Fitting a Minibinder to Spermidine N(1)-Acetyltransferase

This site on spermidine N(1)-acetyltransferase from Actinomycetes poses a problem of mixed chemistry. A helical stretch rich in glycine and alanine offers little side chain to grip, while nearby strands and loops present charged and polar groups that cost energy to strip of water. A 65-residue minibinder has to accommodate both.

Target: MTDPHILLPGQRVSLAMPDRDHLPDYHRWENDPGTILGFGTQVPQSWEVRAGGWEAAGRNRDFPQFEVITTEERTPVGLTTLQIDSAVRTAEYVILLAPEVRGQGLATEATALTLRWAFEYAALRMVWLKVLEPNAAGLTAYEKAGFKPAGRLRQSGYWRGRPCDELLMDAVAEDFPATP

Starting binder: VLDIRLSFVDDEPDGRYRVGTIVSYNDRRSRRRYVGAVLRVDEESLTIYFPDRRPNARPVRVRRQ

All structures here are computer models, and the binding outcomes are predicted from them rather than measured. Each mutant is built on the current lead, the best design up to that point, and compared with it.

1. Replacing G with F at position 36 gives much weaker computed binding. G36, in the binder's second strand, only grazes target A56, and the mutant cannot be placed on the target with confidence. A likely explanation is that the strand lies too close to the helix to admit a ring. The starting design remains the lead.

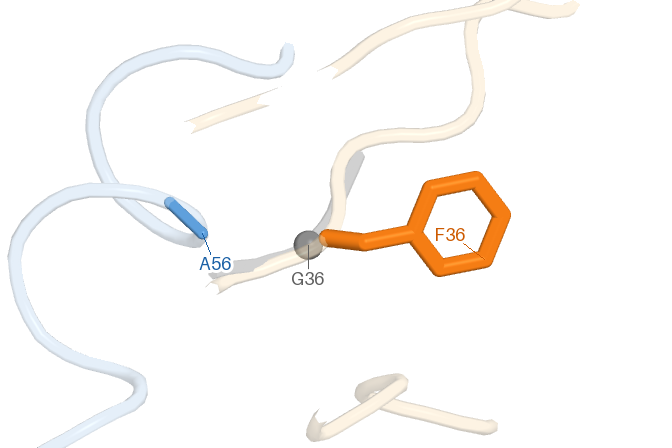
G to F at position 36, with the mutant laid onto the earlier pose near target A56; old side chains are gray, new ones orange and target residues blue. Dashes in these pictures mark polar contacts in a single prediction; the text follows the consensus of the predictions, so the two can differ.

2. Changing G to W at position 36 pushes predicted binding sharply downward. The light touch on target A56 again gives way to an unreliable model. Both aromatics may be too bulky, or the strand may need a backbone shape that glycine adopts more easily. G36 stays.

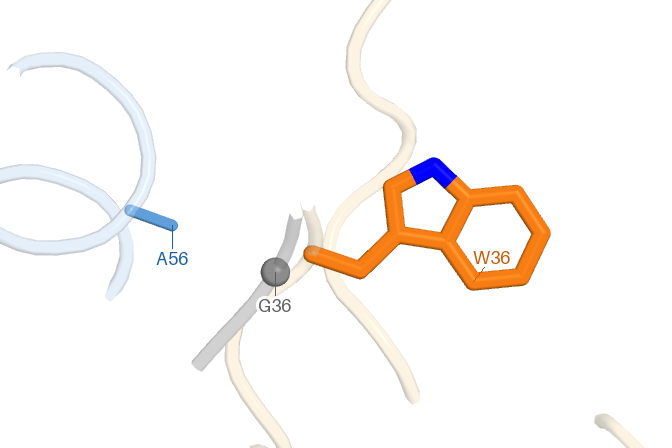
G to W at position 36, beside target A56.

3. When the binder changes from P to D at position 13, predicted affinity holds about level. Neither residue makes a lasting target contact from this loop, which plausibly explains why an added charge matters so little. The replacement is not kept.

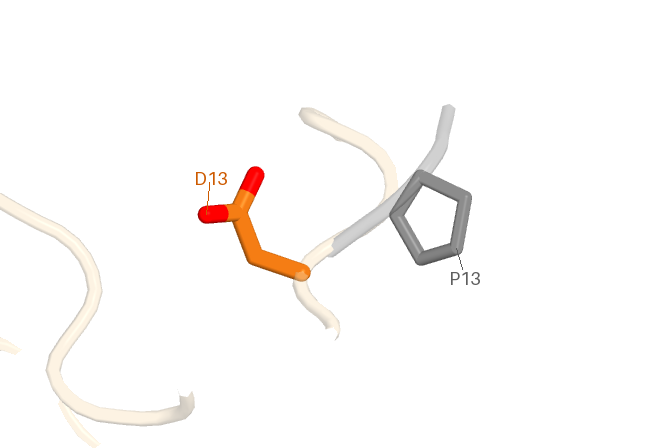
P to D at position 13, with the old binder laid onto the new pose and no target residue close enough to draw.

4. The replacement of A with W at position 37 signals a large loss of predicted affinity. A37, in the second strand, brushes target G52 and A56, whereas the mutant finds no dependable binding position. An indole ring probably cannot fit where a methyl group meets the helix. A37 stays.

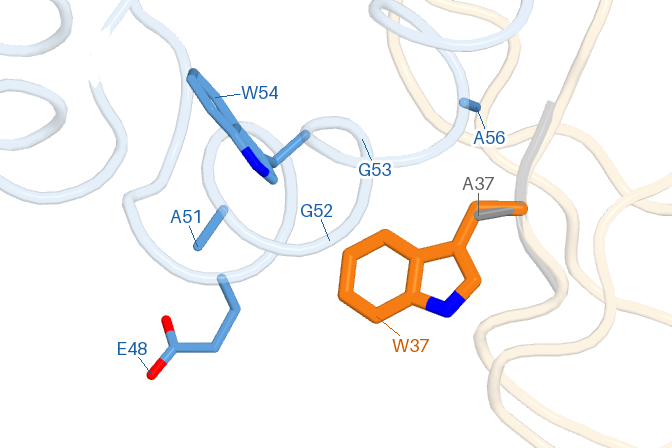
A to W at position 37, laid onto the earlier pose near target G52, G53, W54 and A56.

5. For A to I at position 57, the predicted change in binding is negligible. In this binder loop, A57 just reaches target Q45. Isoleucine packs against target V43 and Q45, and binder N56 gains a backbone hydrogen bond with Q45. These extra contacts bring no evident benefit, and the current lead stands.

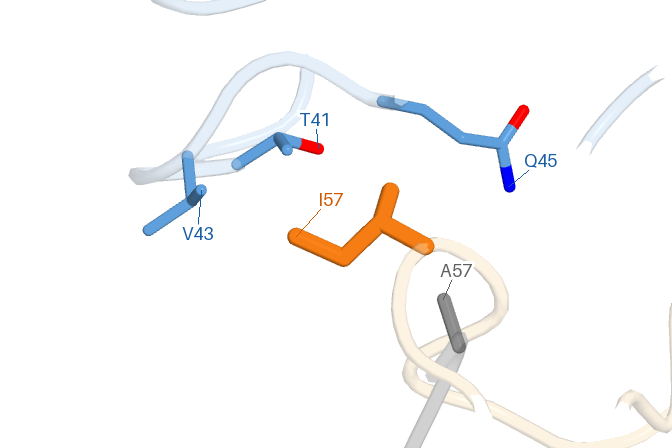
A to I at position 57, with target T41, V43 and Q45.

6. Changing A to V at position 37 and L to A at position 39 leaves computed binding essentially unaltered. Both lie in the second strand. V37 skims target G52, G53 and A56, while A39 gives up the leucine's packing on target V49 and G52. Binder I22 also loses its packing on target E55. Position 37 apparently has room for valine, though a gain at one position could mask a loss at the other. Neither replacement is kept.

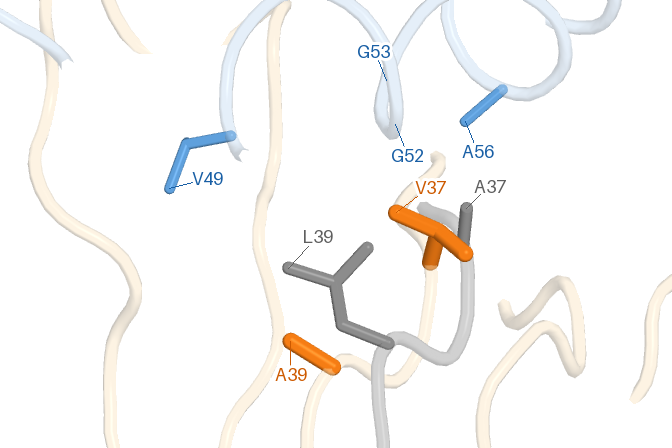
A to V at position 37 and L to A at position 39, with target V49, G52, G53 and A56.

7. Together, V to K at position 19 and D to N at position 52 push predicted binding upward. Both are in loops, and position 19 has no stable target contact in either form. Binder N52 keeps the aspartate's packing on target F63 but loses its hydrogen bonds with N60 and Q83. Binder R32 and Y34 now also pack on F63. A neutral amide may be easier to bury beside that ring, and both replacements make the binder more positive opposite a site with several acidic residues. Their contributions cannot be separated. This mutant becomes the current lead.

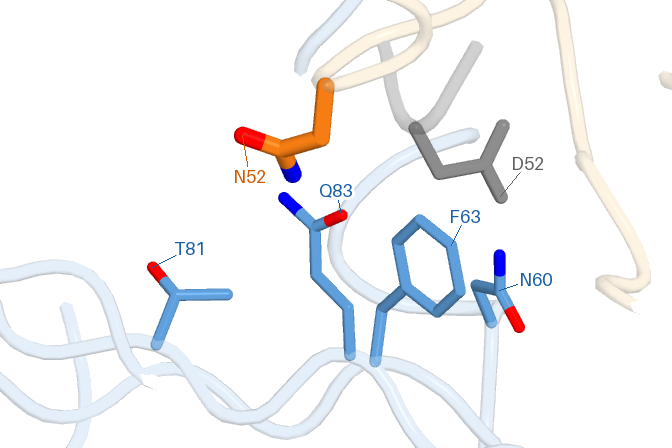
D to N at position 52, with target N60, F63, T81 and Q83.

8. When Y gives way to G at position 34, predicted affinity falls. The second strand loses a ring that packs on target F63, and glycine merely brushes target N60. Binder R32 also loses its hold on target F63, Q83 and E92. New contacts from binder R33 to target D62 and S86, and from binder V35 to target R59, do not compensate. Tyrosine probably helps hold this strand in position, and it is retained.

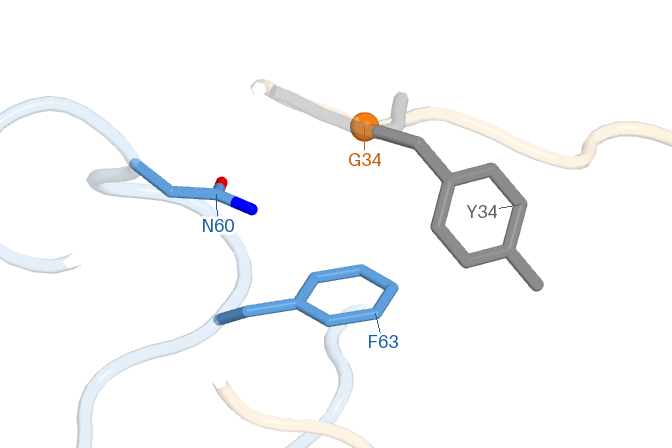
Y to G at position 34, with target N60 and F63.

9. Combining R to N at position 32 with A to K at position 37 points to a large drop in predicted affinity. In the current lead's second strand, R32 packs on target F63, hydrogen-bonds to Q83 and forms a salt bridge with E92, while A37 grazes target G52 and A56. The mutant's placement is uncertain. Asparagine lacks arginine's reach and charge, and lysine may crowd the helix, so either could be responsible. Both are discarded.

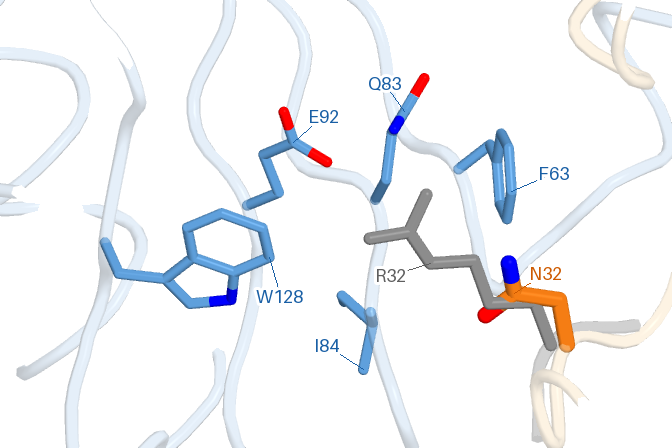
R to N at position 32, with target F63, Q83, E92 and W128.

10. For Y to N at position 49, the predicted change is a decrease in binding. From the third strand, binder Y49 hydrogen-bonds to target Q45 and packs on Q45, V49 and G53. Asparagine still packs on target V49 and hydrogen-bonds to its backbone, but no longer reaches Q45 or G53. It appears too short to cover this patch, so Y49 stays.

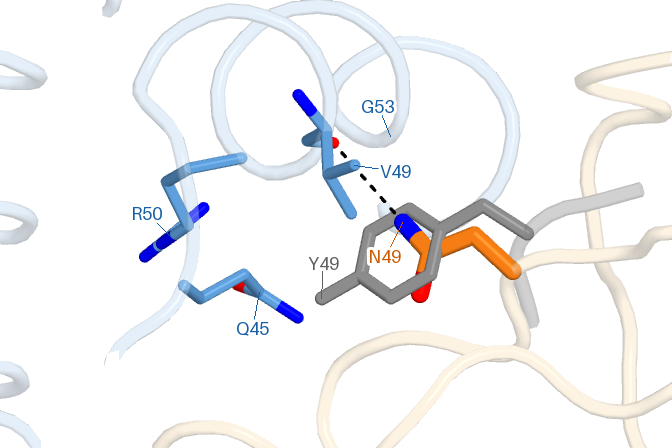
Y to N at position 49, with target Q45, V49, R50 and G53.

11. Computed binding is much weaker with I to D at position 22 and R to N at position 31. In the current lead, I22 in the first strand packs on target E55 and A56, and R31 in the second forms a salt bridge with target D85. No trustworthy complex emerges for the mutant. Aspartate would put a negative charge beside E55, and asparagine cannot balance the charge of D85, but the share of each is unknown. Neither is kept.

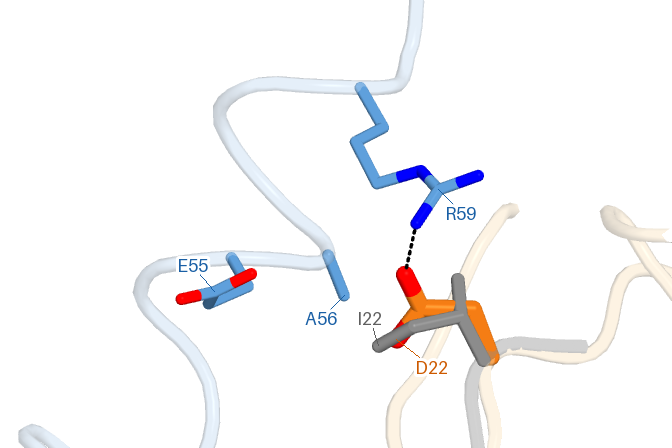
I to D at position 22, with target E55, A56 and R59.

12. Changing V to I at position 35 and P to L at position 51 drives predicted binding steeply down. Binder V35, in the second strand, packs on target A56 and N60, and the loop residue P51 rests on target G53, A56 and A57. The mutant cannot be positioned reliably. Either larger side chain could overfill this close fit, and removing proline may loosen the loop. The current lead stands.

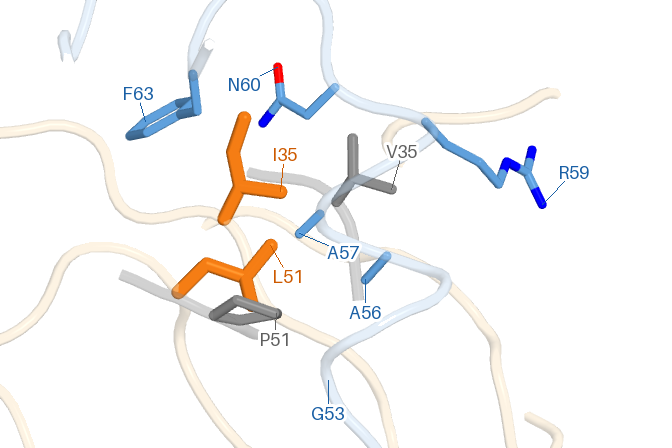
V to I at position 35 and P to L at position 51, with target G53, A56, A57 and N60.

13. With R changed to I at position 31, predicted affinity drops. The packing and salt bridge with target D85 disappear, leaving only a faint contact with target A87. Binder R32 and Y34 also come away from target F63. This single replacement suggests that a positive charge opposite D85 is useful in its own right. R31 stays.

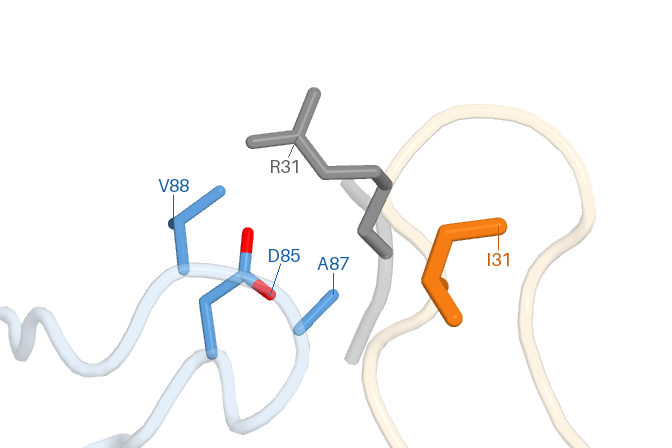
R to I at position 31, with target D85, A87 and V88.

14. Replacing Y with W at position 49 signals a large predicted loss of affinity. Tryptophan packs on target V49, R50 and G53, but loses tyrosine's packing and hydrogen bond with target Q45. Asparagine also misses Q45, which suggests that tyrosine's length and hydroxyl group matter, although the contacts do not explain why tryptophan fares so much worse. Y49 is retained.

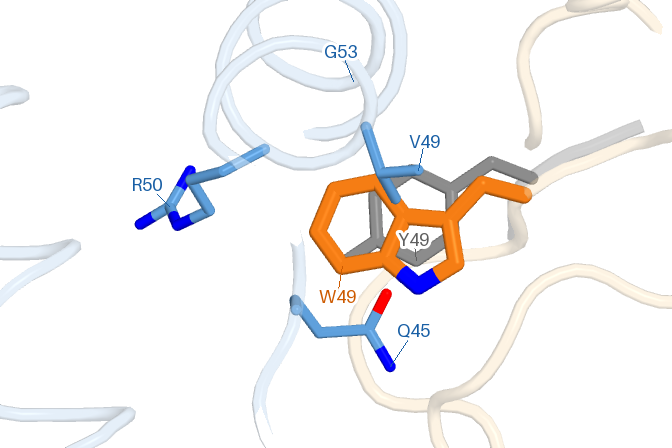
Y to W at position 49, with target Q45, V49, R50 and G53.

15. For A to G at position 57, the predicted change is an increase in binding. Where alanine grazes only target Q45, glycine lightly touches V43, P44, Q45 and V49. Binder N52 gains packing and a hydrogen bond with target Q83, while binder R32 loses its bond to Q83 and both R32 and Y34 leave F63. Since isoleucine makes little difference here, the benefit may come from backbone freedom that lets the loop settle, rather than from size. This mutant becomes the current lead.

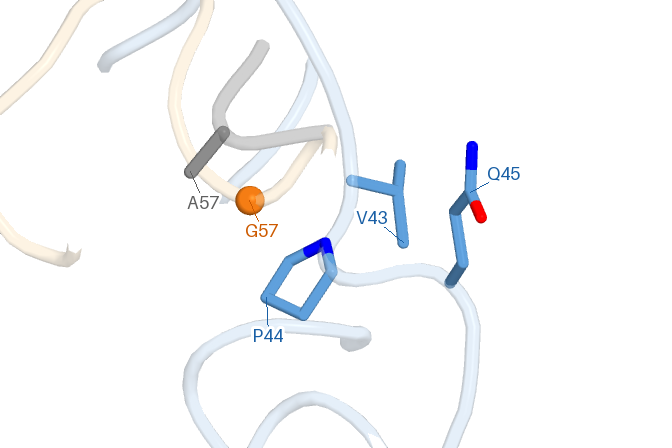
A to G at position 57, with target V43, P44 and Q45.

16. Changing R to P at position 5 moves predicted binding upward. Neither residue holds a target contact from this loop. Elsewhere, binder R32 and Y34 return to target F63, and R32 trades its packing on target Q83 for a hydrogen bond as binder N52 withdraws from Q83. Proline may restrain the backbone, but the contacts do not establish a cause. The mutant takes over as the current lead.

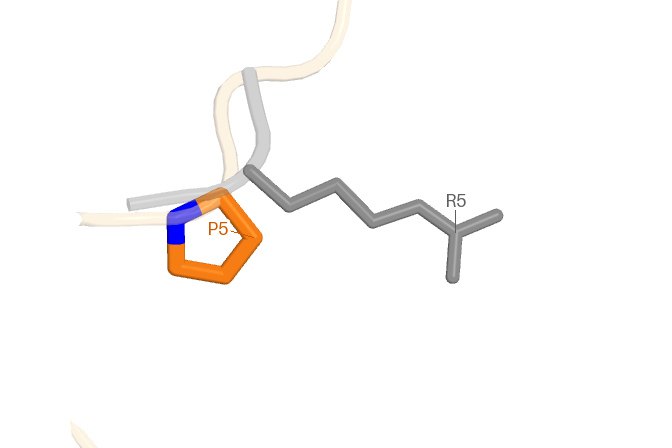
R to P at position 5, with no target residue close enough to draw.

17. When R becomes V at position 54, predicted affinity declines. In this binder loop, R54 forms a salt bridge with target E92 despite lying near the positive target K130, whereas valine makes no lasting contact. Binder P55 leaves target V43, and binder R32 and Y34 leave F63. New contacts with target Q83 and D62 do not make up the difference. The attraction to E92 seems to outweigh the repulsion, and R54 stays.

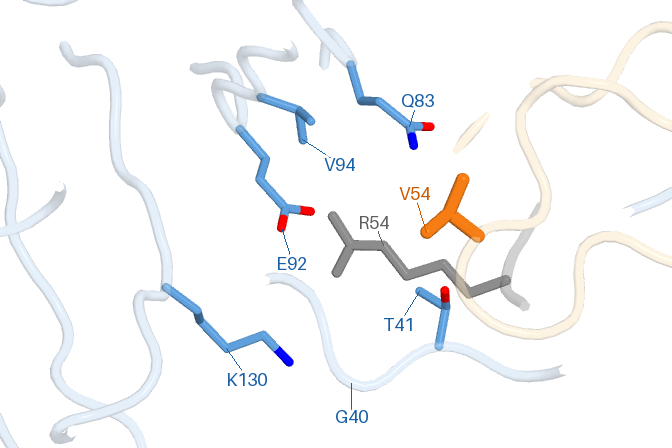
R to V at position 54, with target Q83, E92, V94 and K130.

18. The replacement of V with D at position 9 points to a loss of predicted affinity. In this binder loop, V9 hardly reaches target R59, while D9 forms a salt bridge and a backbone hydrogen bond with it. However, binder D10 loses its own bridge to R59, along with its unfavorable approach to target E55. The bridge has thus only moved, and adjacent carboxylates may strain the loop. V9 is retained.

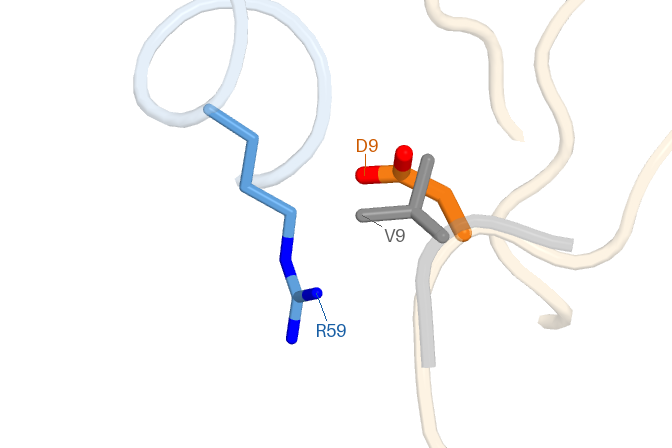
V to D at position 9, with target R59.

The best design overall is mutant 16, which carries R to P at position 5, V to K at position 19, D to N at position 52 and A to G at position 57. It is predicted to bind far better than the starting design, and its interface is modeled with confidence.

Final binder: VLDIPLSFVDDEPDGRYRKGTIVSYNDRRSRRRYVGAVLRVDEESLTIYFPNRRPNGRPVRVRRQ

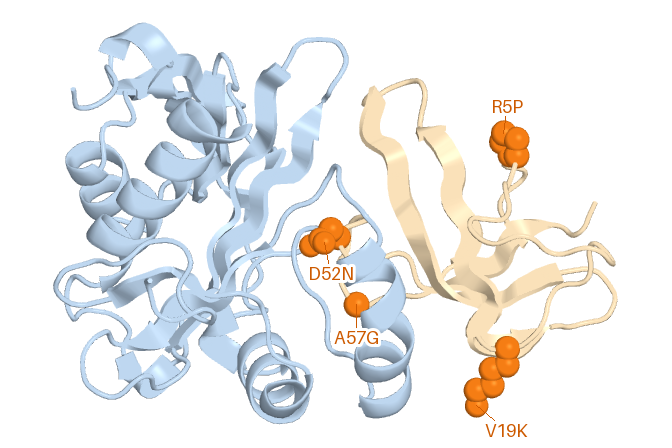
The whole final complex, with the target pale blue, the binder pale orange and side chains that differ from the start as orange spheres.

Against the target's helical stretch, the predictions favor a close fit of compact residues: glycine at binder position 36, a small side chain at 37 and, on less direct evidence, I22, V35 and P51. Binder Y49 spans from that helix to target Q45, and neither asparagine nor tryptophan substitutes for it. Binder Y34 and a neutral N52 sit against target F63. In the binder loop where N56 hydrogen-bonds with target T41, Q42 and V43, glycine is preferred at position 57. Away from the interface, the models also favor P5.

Around this core, the predictions favor long, positive side chains: binder R31 opposite target D85, and binder R32 and R54 opposite target E92. Binder D10 pairs with target R59. The changes to avoid are aromatic rings at positions 36 and 37, removal of the Y34 ring or the salt-bridging arginines, and a second acid at position 9.